# Tuning a helical minibinder against GrlR

A lone phenylalanine, on a loop beside strands rich in glycine and valine, is the most distinctive residue of this binding site. The target is GrlR, a negative regulator of type III secretion, from an Acidobacteriota bacterium.

Target sequence: MIDGLWIVQYHGPAGVGGGVVVFTKGQVLGGDSGFAYVGSYEQKGDVLKARVTATQFDPNIPSVLGVPGNHDLLIEEKVTNDTIDGTGALATHPDTKIVVRLTRHHKL

The starting minibinder, 78 residues long: MSVAERLREIRERLRSMSPEEREEVMDELAEILDSIAERLVDLEEAGDDSPETRREKARLFRQFVSVAAVASEVLAAS

This is the structural model for those sequences.
Amino acid sequence: MIDGLWIVQYHGPAGVGGGVVVFTKGQVLGGDSGFAYVGSYEQKGDVLKARVTATQFDPNIPSVLGVPGNHDLLIEEKVTNDTIDGTGALATHPDTKIVVRLTRHHKL
Amino acid sequence: MSVAERLREIRERLRSMSPEEREEVMDELAEILDSIAERLVDLEEAGDDSPETRREKARLFRQFVSVAAVASEVLAAS
């Protein structure tokens, strides 16, 4: 079960960044210092497929994708214990890709 | 103390936090984020389209975004 808080690290053509993501009941909610993430996911075995809209709330924080505005991302990922690794692409520009790694946050 | 006041306190102390304090803050923020996400999903599953429910969802989402932004800042300061 992937429900809970995950720390995301991502690498795009215009830079790197990090944020947090919560998975719950087929929904994805997350954010970083400039963007909010909302979407859905499906899981078949170890494979996650997600659709996520990243919405800019701080215009001074540029996208690591190198394009302005809000983005729809299609993401395919693989779950291994408390790590999720994958790639995403802009729905409108499939050659524009982002690499992601999520690590589950465990409360001590 | 309100969530907004707590987030301001965290931001003010961010650069002086020890590694242990940052981990405790992350645990705190993680619980808040999980709680908000659960409430948002519960409201969505209830299917109530009333103006009151729409306003509460919007309030919760704004709160989630604010907490997530601070959590991202705590992680970046490490």

All structures and binding effects here are model predictions, so experiments could tell a different story. The binder meets the target with its second and third helices. Each variant makes one change to the baseline, meaning the best design so far.

## 1. Leucine 33 to phenylalanine

Versus the baseline, the variant changing leucine 33 to phenylalanine is predicted to be a far weaker binder. Binder Leu33, on helix 2, rests against target Leu5. With phenylalanine, the binder cannot be placed reliably on the target, so there are no new contacts to interpret. The rigid ring may be too bulky for a spot that accommodates leucine. Leucine stays.

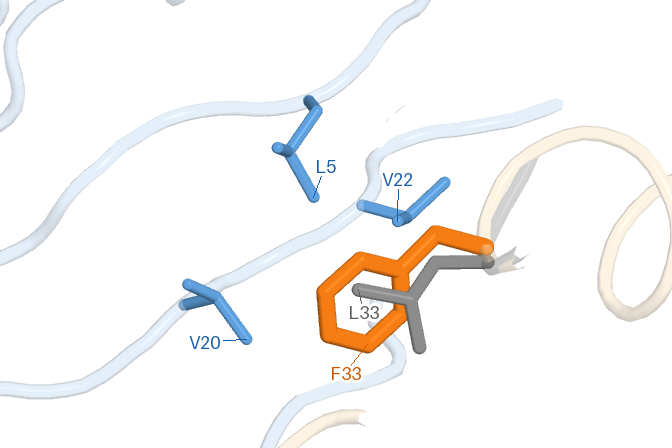
Leucine 33 to phenylalanine, overlaid on the earlier design's pose, with the old side chain gray, the new one orange, and target Leu5, Val20 and Val22 blue. These views use one predicted model apiece and draw its polar contacts as dashes; the text goes by what most predictions agree on, which may be fewer bonds.

## 2. Alanine 69 to serine

Changing alanine 69 to serine leaves the predicted hold on the target looser than the baseline's. Either residue, on helix 3, only grazes the target's loop residues Asp32, Ser33 and Phe57, so the contacts don't explain the loss. Serine's lower preference for helices is one possible cause. Alanine stays.

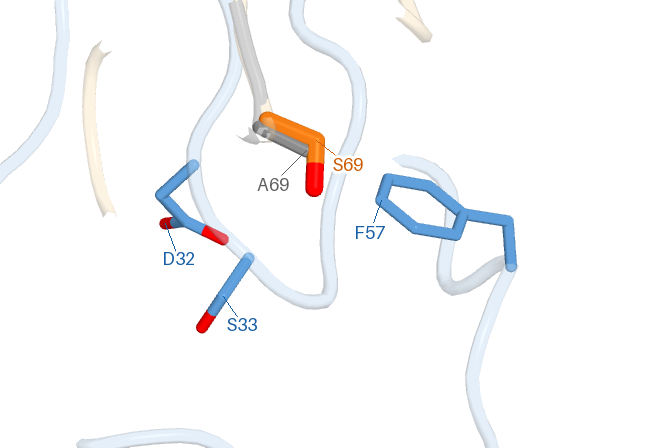
Alanine 69 to serine, with target Asp32, Ser33 and Phe57.

## 3. Serine 72 to threonine

The serine 72 to threonine variant is weighed against the baseline, and its predicted binding is judged better. Binder Ser72, on helix 3, hydrogen-bonds to the backbone of target Gly18 and leans on target Asp32. Threonine keeps the Asp32 contact but loses the hydrogen bond, so the contacts alone don't account for the gain. Its extra methyl group may fill the space more snugly. Thr72 joins the baseline.

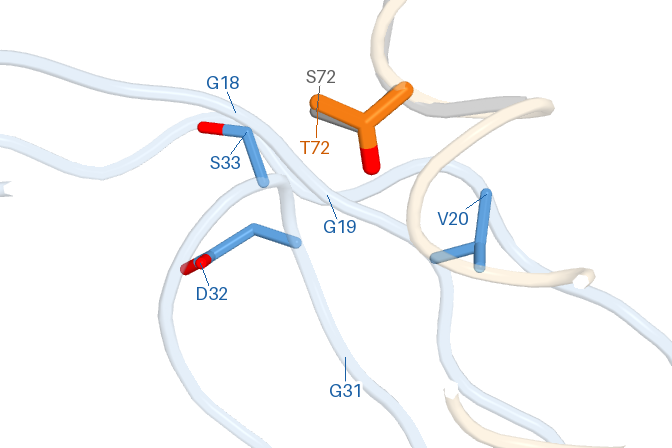
Serine 72 to threonine, with target Gly18, Gly19, Val20, Gly31, Asp32 and Ser33.

## 4. Valine 65 to tyrosine

The valine 65 to tyrosine variant is expected to bind the target far worse than the baseline. Binder Val65, on helix 3, sits against the target's loop phenylalanine, Phe57. Tyrosine meets target Ala36 instead, and binder Phe61, a helical turn away, loses its contact with target Val38. The large ring seems both to give up a good hydrophobic fit and to disturb its neighbor. Valine stays.

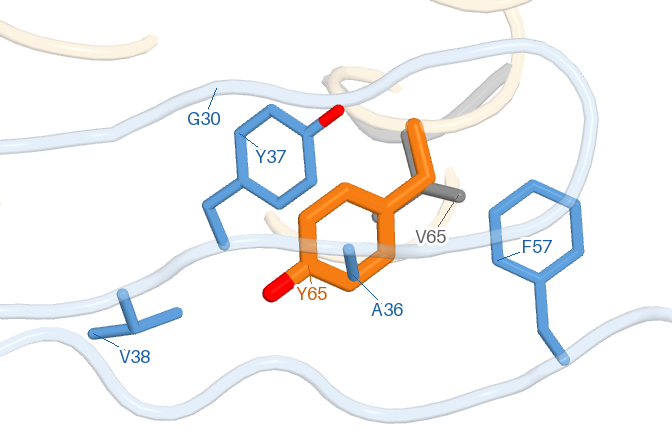
Valine 65 to tyrosine, with target Gly30, Ala36, Tyr37, Val38 and Phe57.

## 5. Glutamate 23 to arginine

Next to the baseline, the glutamate 23 to arginine variant is predicted to be about as good a binder. Both residues lie against target Leu108 from helix 2. That contact probably uses the hydrocarbon stem common to the two side chains, which would explain why reversing the charge matters little. The baseline keeps glutamate.

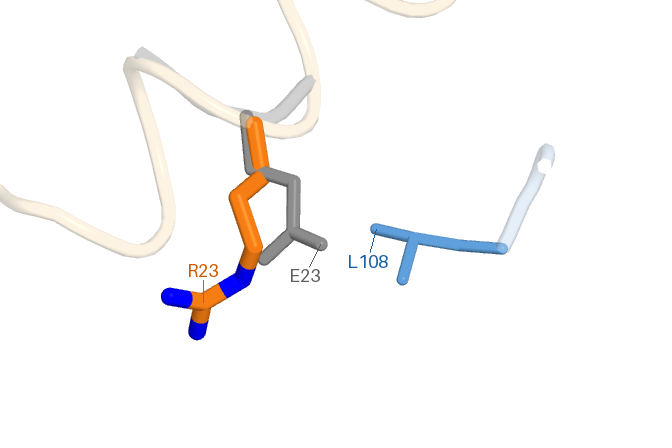
Glutamate 23 to arginine, with target Leu108.

## 6. Alanine 68 to leucine

Changing alanine 68 to leucine leaves the modelled grip far looser than the baseline's. Binder Ala68, on helix 3, nestles against target Gly31, whereas the leucine variant yields no trustworthy arrangement of the complex. Glycine has no side chain and lets a helix come very close, so there is likely no room for leucine. Alanine stays.

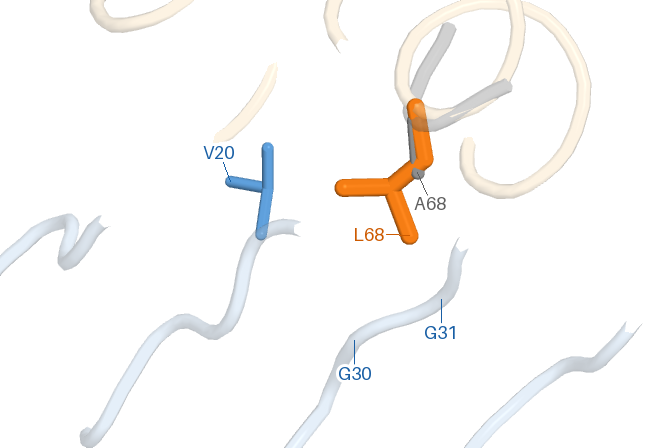
Alanine 68 to leucine, with target Val20, Gly30 and Gly31.

## 7. Leucine 33 to phenylalanine

Leucine 33 to phenylalanine is now assessed against the baseline carrying Thr72, and its computed binding is judged far worse. Leucine touches target Leu5, while phenylalanine again leaves the binder's placement uncertain. Seeing this in both backgrounds suggests a local problem of size or shape. The change is dropped.

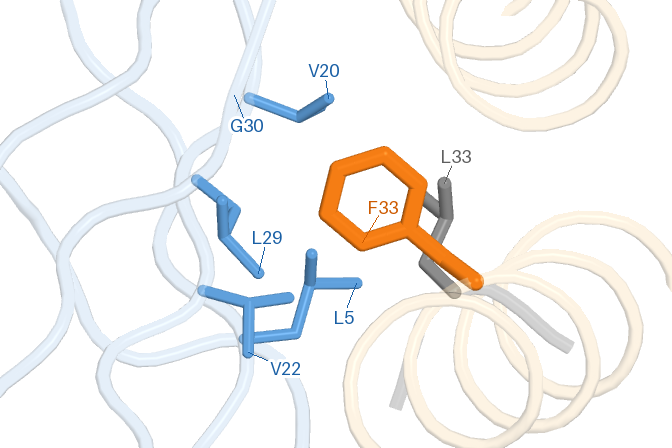
Leucine 33 to phenylalanine, with target Leu5, Val20, Val22, Leu29 and Gly30.

## 8. Valine 65 to tryptophan

The valine 65 to tryptophan variant is predicted to bind much worse than the baseline. Tryptophan reaches target Ala36 and Val38 but, like tyrosine, abandons target Phe57. Since both aromatics lose that contact, a compact side chain fitted against Phe57 appears to be worth more than a large ring lying on the strand. Valine stays.

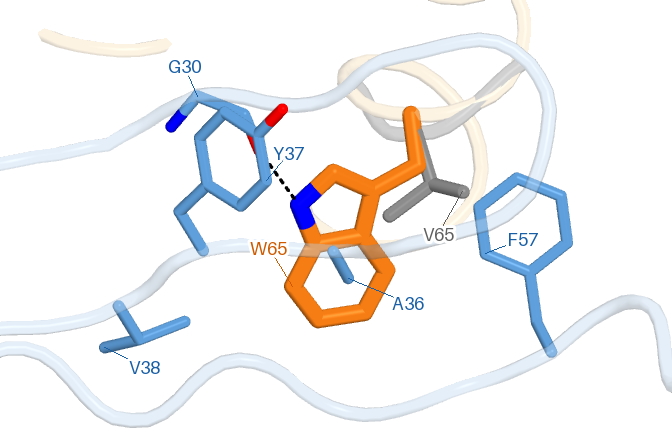
Valine 65 to tryptophan, with target Gly30, Ala36, Tyr37, Val38 and Phe57.

## 9. Phenylalanine 61 to alanine

Compared with the baseline, the phenylalanine 61 to alanine variant is expected to be by far the weaker binder. Binder Phe61 extends from helix 3 to cover target Val38, while alanine makes no lasting contact with the target. Removing the ring presumably uncovers a hydrophobic patch that a methyl group cannot reach. Phenylalanine stays.

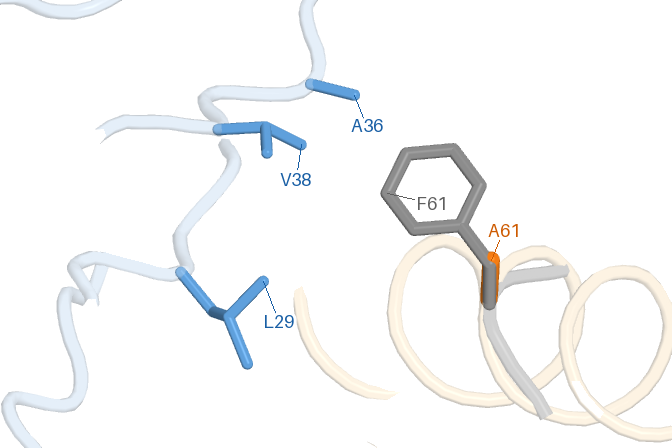
Phenylalanine 61 to alanine, with target Leu29, Ala36 and Val38.

## 10. Phenylalanine 64 to glutamine

Changing phenylalanine 64 to glutamine greatly loosens the predicted hold relative to the baseline. Binder Phe64, on helix 3, lies across target Val22, Leu29 and Gly30, a nonpolar stretch of strands well suited to a flat ring. With glutamine, no dependable bound structure emerges. A flexible, polar amide is probably a poor cover for this surface. The change is dropped.

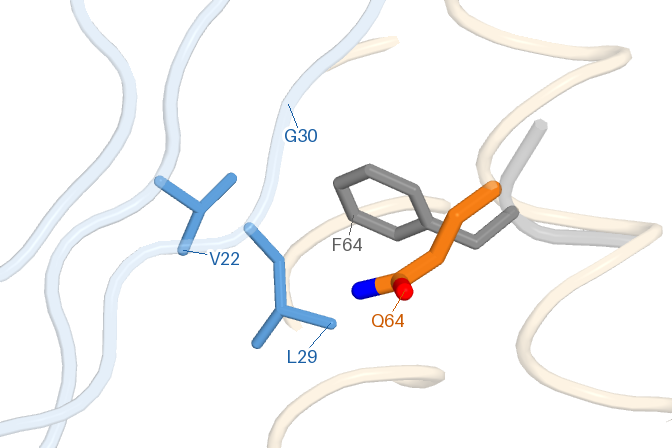
Phenylalanine 64 to glutamine, overlaid on the earlier design's pose, with target Val22, Leu29 and Gly30.

## 11. Aspartate 34 to isoleucine

Set against the baseline, the aspartate 34 to isoleucine variant is judged better in predicted binding. Binder Asp34, on helix 2, only brushes target Gly4, Leu5 and Val22, whereas isoleucine settles firmly onto them. A carboxylate is costly to strip of water and finds no opposite charge among these residues, so the gain likely comes from matching a nonpolar patch with a nonpolar side chain. Ile34 joins Thr72 in the baseline.

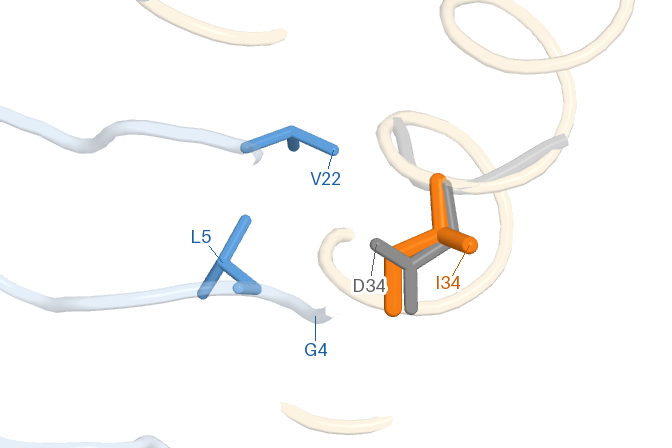
Aspartate 34 to isoleucine, with target Gly4, Leu5 and Val22.

## 12. Alanine 71 to lysine

The alanine 71 to lysine variant is modelled as binding far worse than the baseline. Binder Ala71, on helix 3, makes only glancing contact with target Val20 in this baseline. Lysine presses against target Leu5 and Val20 and hydrogen-bonds to target His105.

On helix 2, however, binder Asp27 loses its contact with target Lys107, binder Glu31 loses its salt bridge to that lysine, and binder Ile34 leaves target Gly4. The long side chain may be wedging helix 2 out of position, at a cost its own contacts cannot repay. Alanine stays.

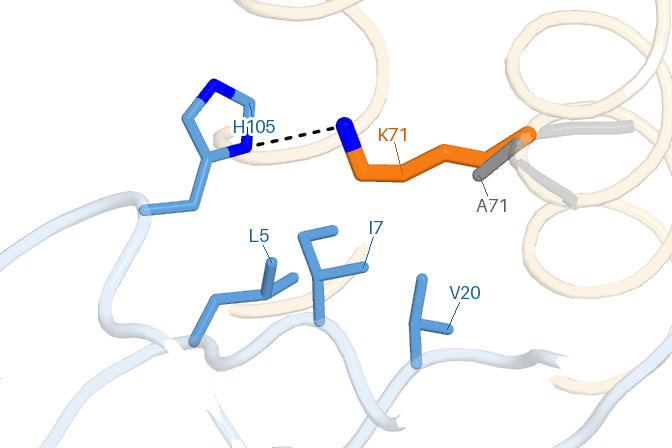
Alanine 71 to lysine, with target Leu5, Ile7, Val20 and His105.

## 13. Valine 41 to arginine

Versus the baseline, the valine 41 to arginine variant is predicted to be a roughly equal binder. Binder Val41, on helix 2, touches target Lys25 and Gln27. Arginine keeps Gln27 and trades Lys25 for target Thr24, while the backbone of binder Ala37 gains a hydrogen bond to Gln27. Meanwhile, binder Ile34 loses target Val22, and binder Asp42 loses its salt bridge to Lys25. Gains and losses seem to cancel, and valine stays.

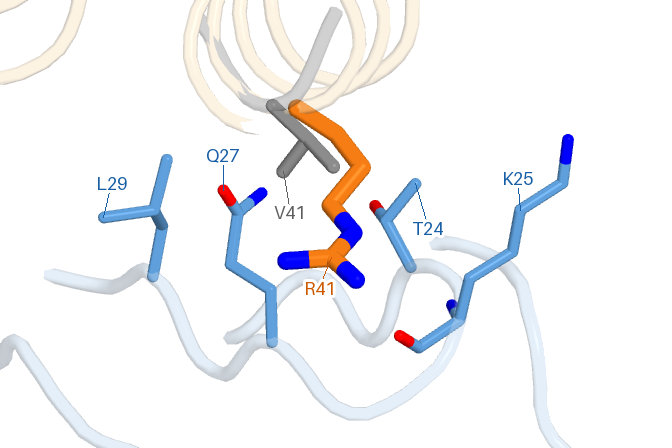
Valine 41 to arginine, with target Thr24, Lys25, Gln27 and Leu29.

## 14. Aspartate 42 to glutamine

Changing aspartate 42 to glutamine leaves the computed hold about where the baseline has it. Binder Asp42, on helix 2, forms a salt bridge with target Lys25, while glutamine finds no consistent partner. Salt bridges open to water often contribute little, and binder Glu45, which also pairs with Lys25, may make this one dispensable. The baseline keeps aspartate.

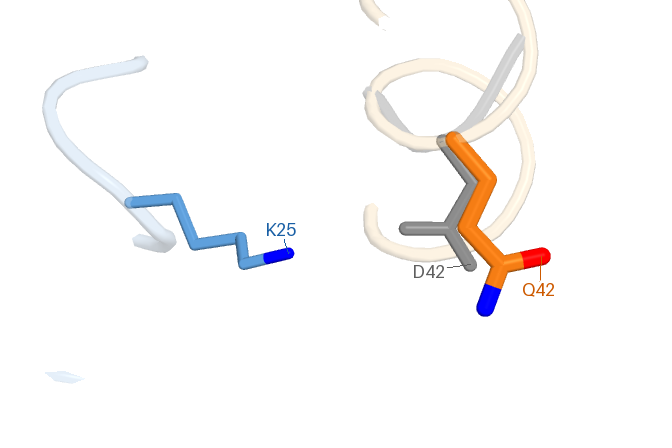
Aspartate 42 to glutamine, with target Lys25.

## 15. Phenylalanine 64 to lysine

The phenylalanine 64 to lysine variant is compared with the baseline, and its predicted binding comes out far worse. The ring's contacts with target Val22, Leu29 and Gly30 give way to a hydrogen bond with the backbone of target Tyr37.

Helix 2 appears to shift as well. Binder Leu33 picks up target Val22 and binder Ile34 picks up target Leu108, but binder Glu31 and Glu45 lose their salt bridges to target Lys107 and Lys25, respectively. Together with the glutamine result, this suggests that position 64 needs to be a hydrophobic anchor. Phenylalanine stays.

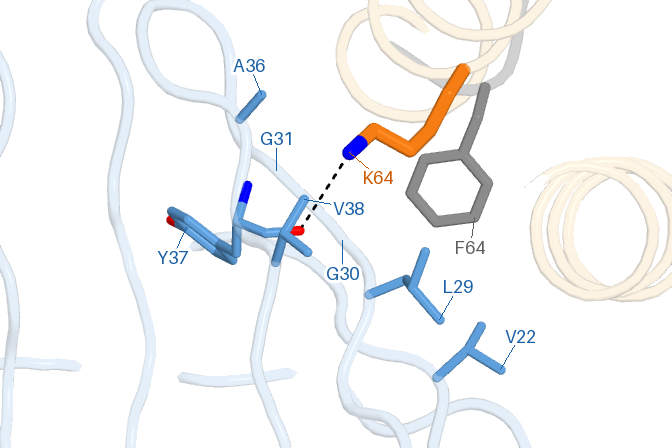
Phenylalanine 64 to lysine, with target residues including Val22, Leu29, Gly30 and Tyr37.

## 16. Glutamate 38 to lysine

The glutamate 38 to lysine variant is expected to bind about as well as the baseline. Either side chain, on helix 2, merely skims target Thr24, so the position is probably too peripheral for its charge to matter. Binder Glu31 loses its close packing against target Lys107 at no evident cost. The baseline keeps glutamate.

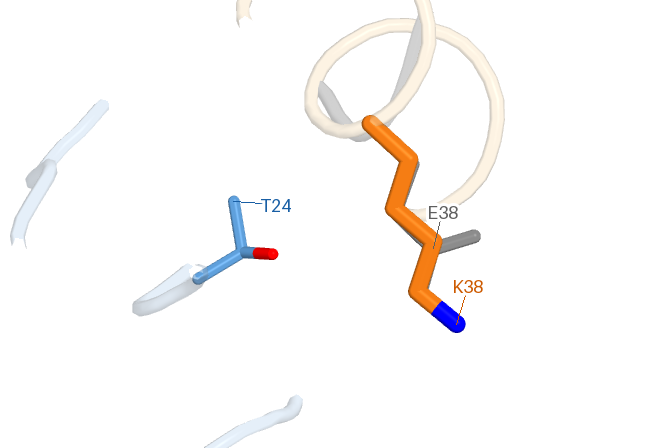
Glutamate 38 to lysine, with target Thr24.

## 17. Alanine 68 to serine

Relative to the baseline, the alanine 68 to serine variant is predicted to be a comparable binder. Serine sits against target Gly31 just as alanine does. Because small, polar serine is tolerated and large, nonpolar leucine is not, size looks like the main constraint. Alanine stays.

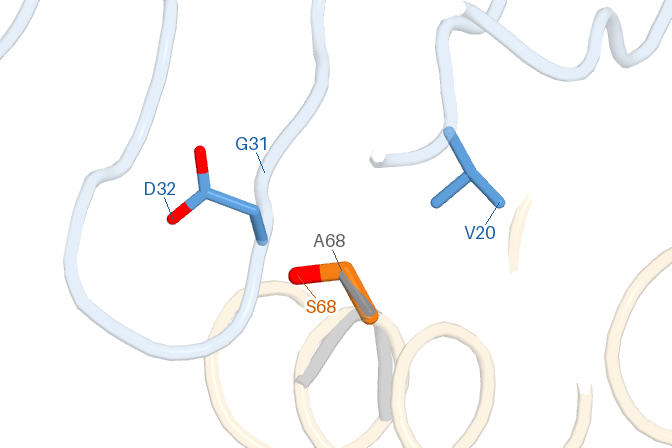
Alanine 68 to serine, with target Val20, Gly31 and Asp32.

## The resulting design

The best design carries serine 72 to threonine and aspartate 34 to isoleucine, and it is predicted to bind far better than the start, with a confidently modelled interface.

Final sequence: MSVAERLREIRERLRSMSPEEREEVMDELAEILISIAERLVDLEEAGDDSPETRREKARLFRQFVSVAAVATEVLAAS

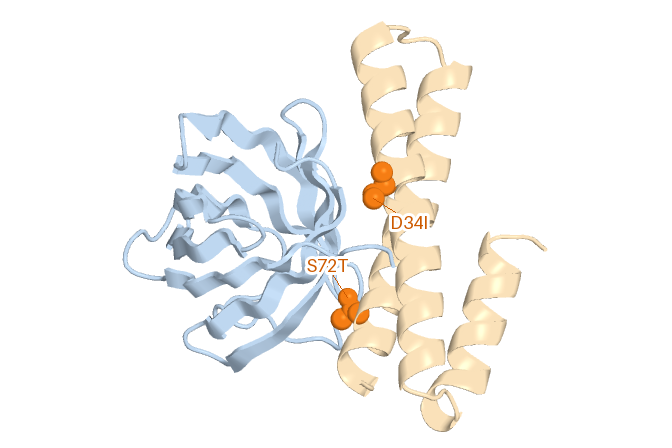
The whole final complex, with the target pale blue, the binder pale orange, and the changed side chains, Ile34 and Thr72, as orange spheres.

## What GrlR wants from a binder

The predictions favor a closely fitted hydrophobic face over the target's strands. On helix 3, that means large nonpolar rings at 61 and 64, covering target Val38 and the patch of Val22, Leu29 and Gly30, plus a compact valine at 65 against target Phe57. Position 68 needs a small residue over target Gly31. Alanine is preferred to serine at 69 and to lysine at 71, and threonine to serine at 72. On helix 2, aliphatic side chains suit 33 and 34, beside target Leu5.

The rim looks more forgiving, with little predicted effect from the charge changes at binder positions 23, 38, 41 and 42. What the predictions advise against is aromatic bulk at 33 or 65, long side chains at 68 or 71, trimming away the ring at 61, and polar or charged replacements at 64.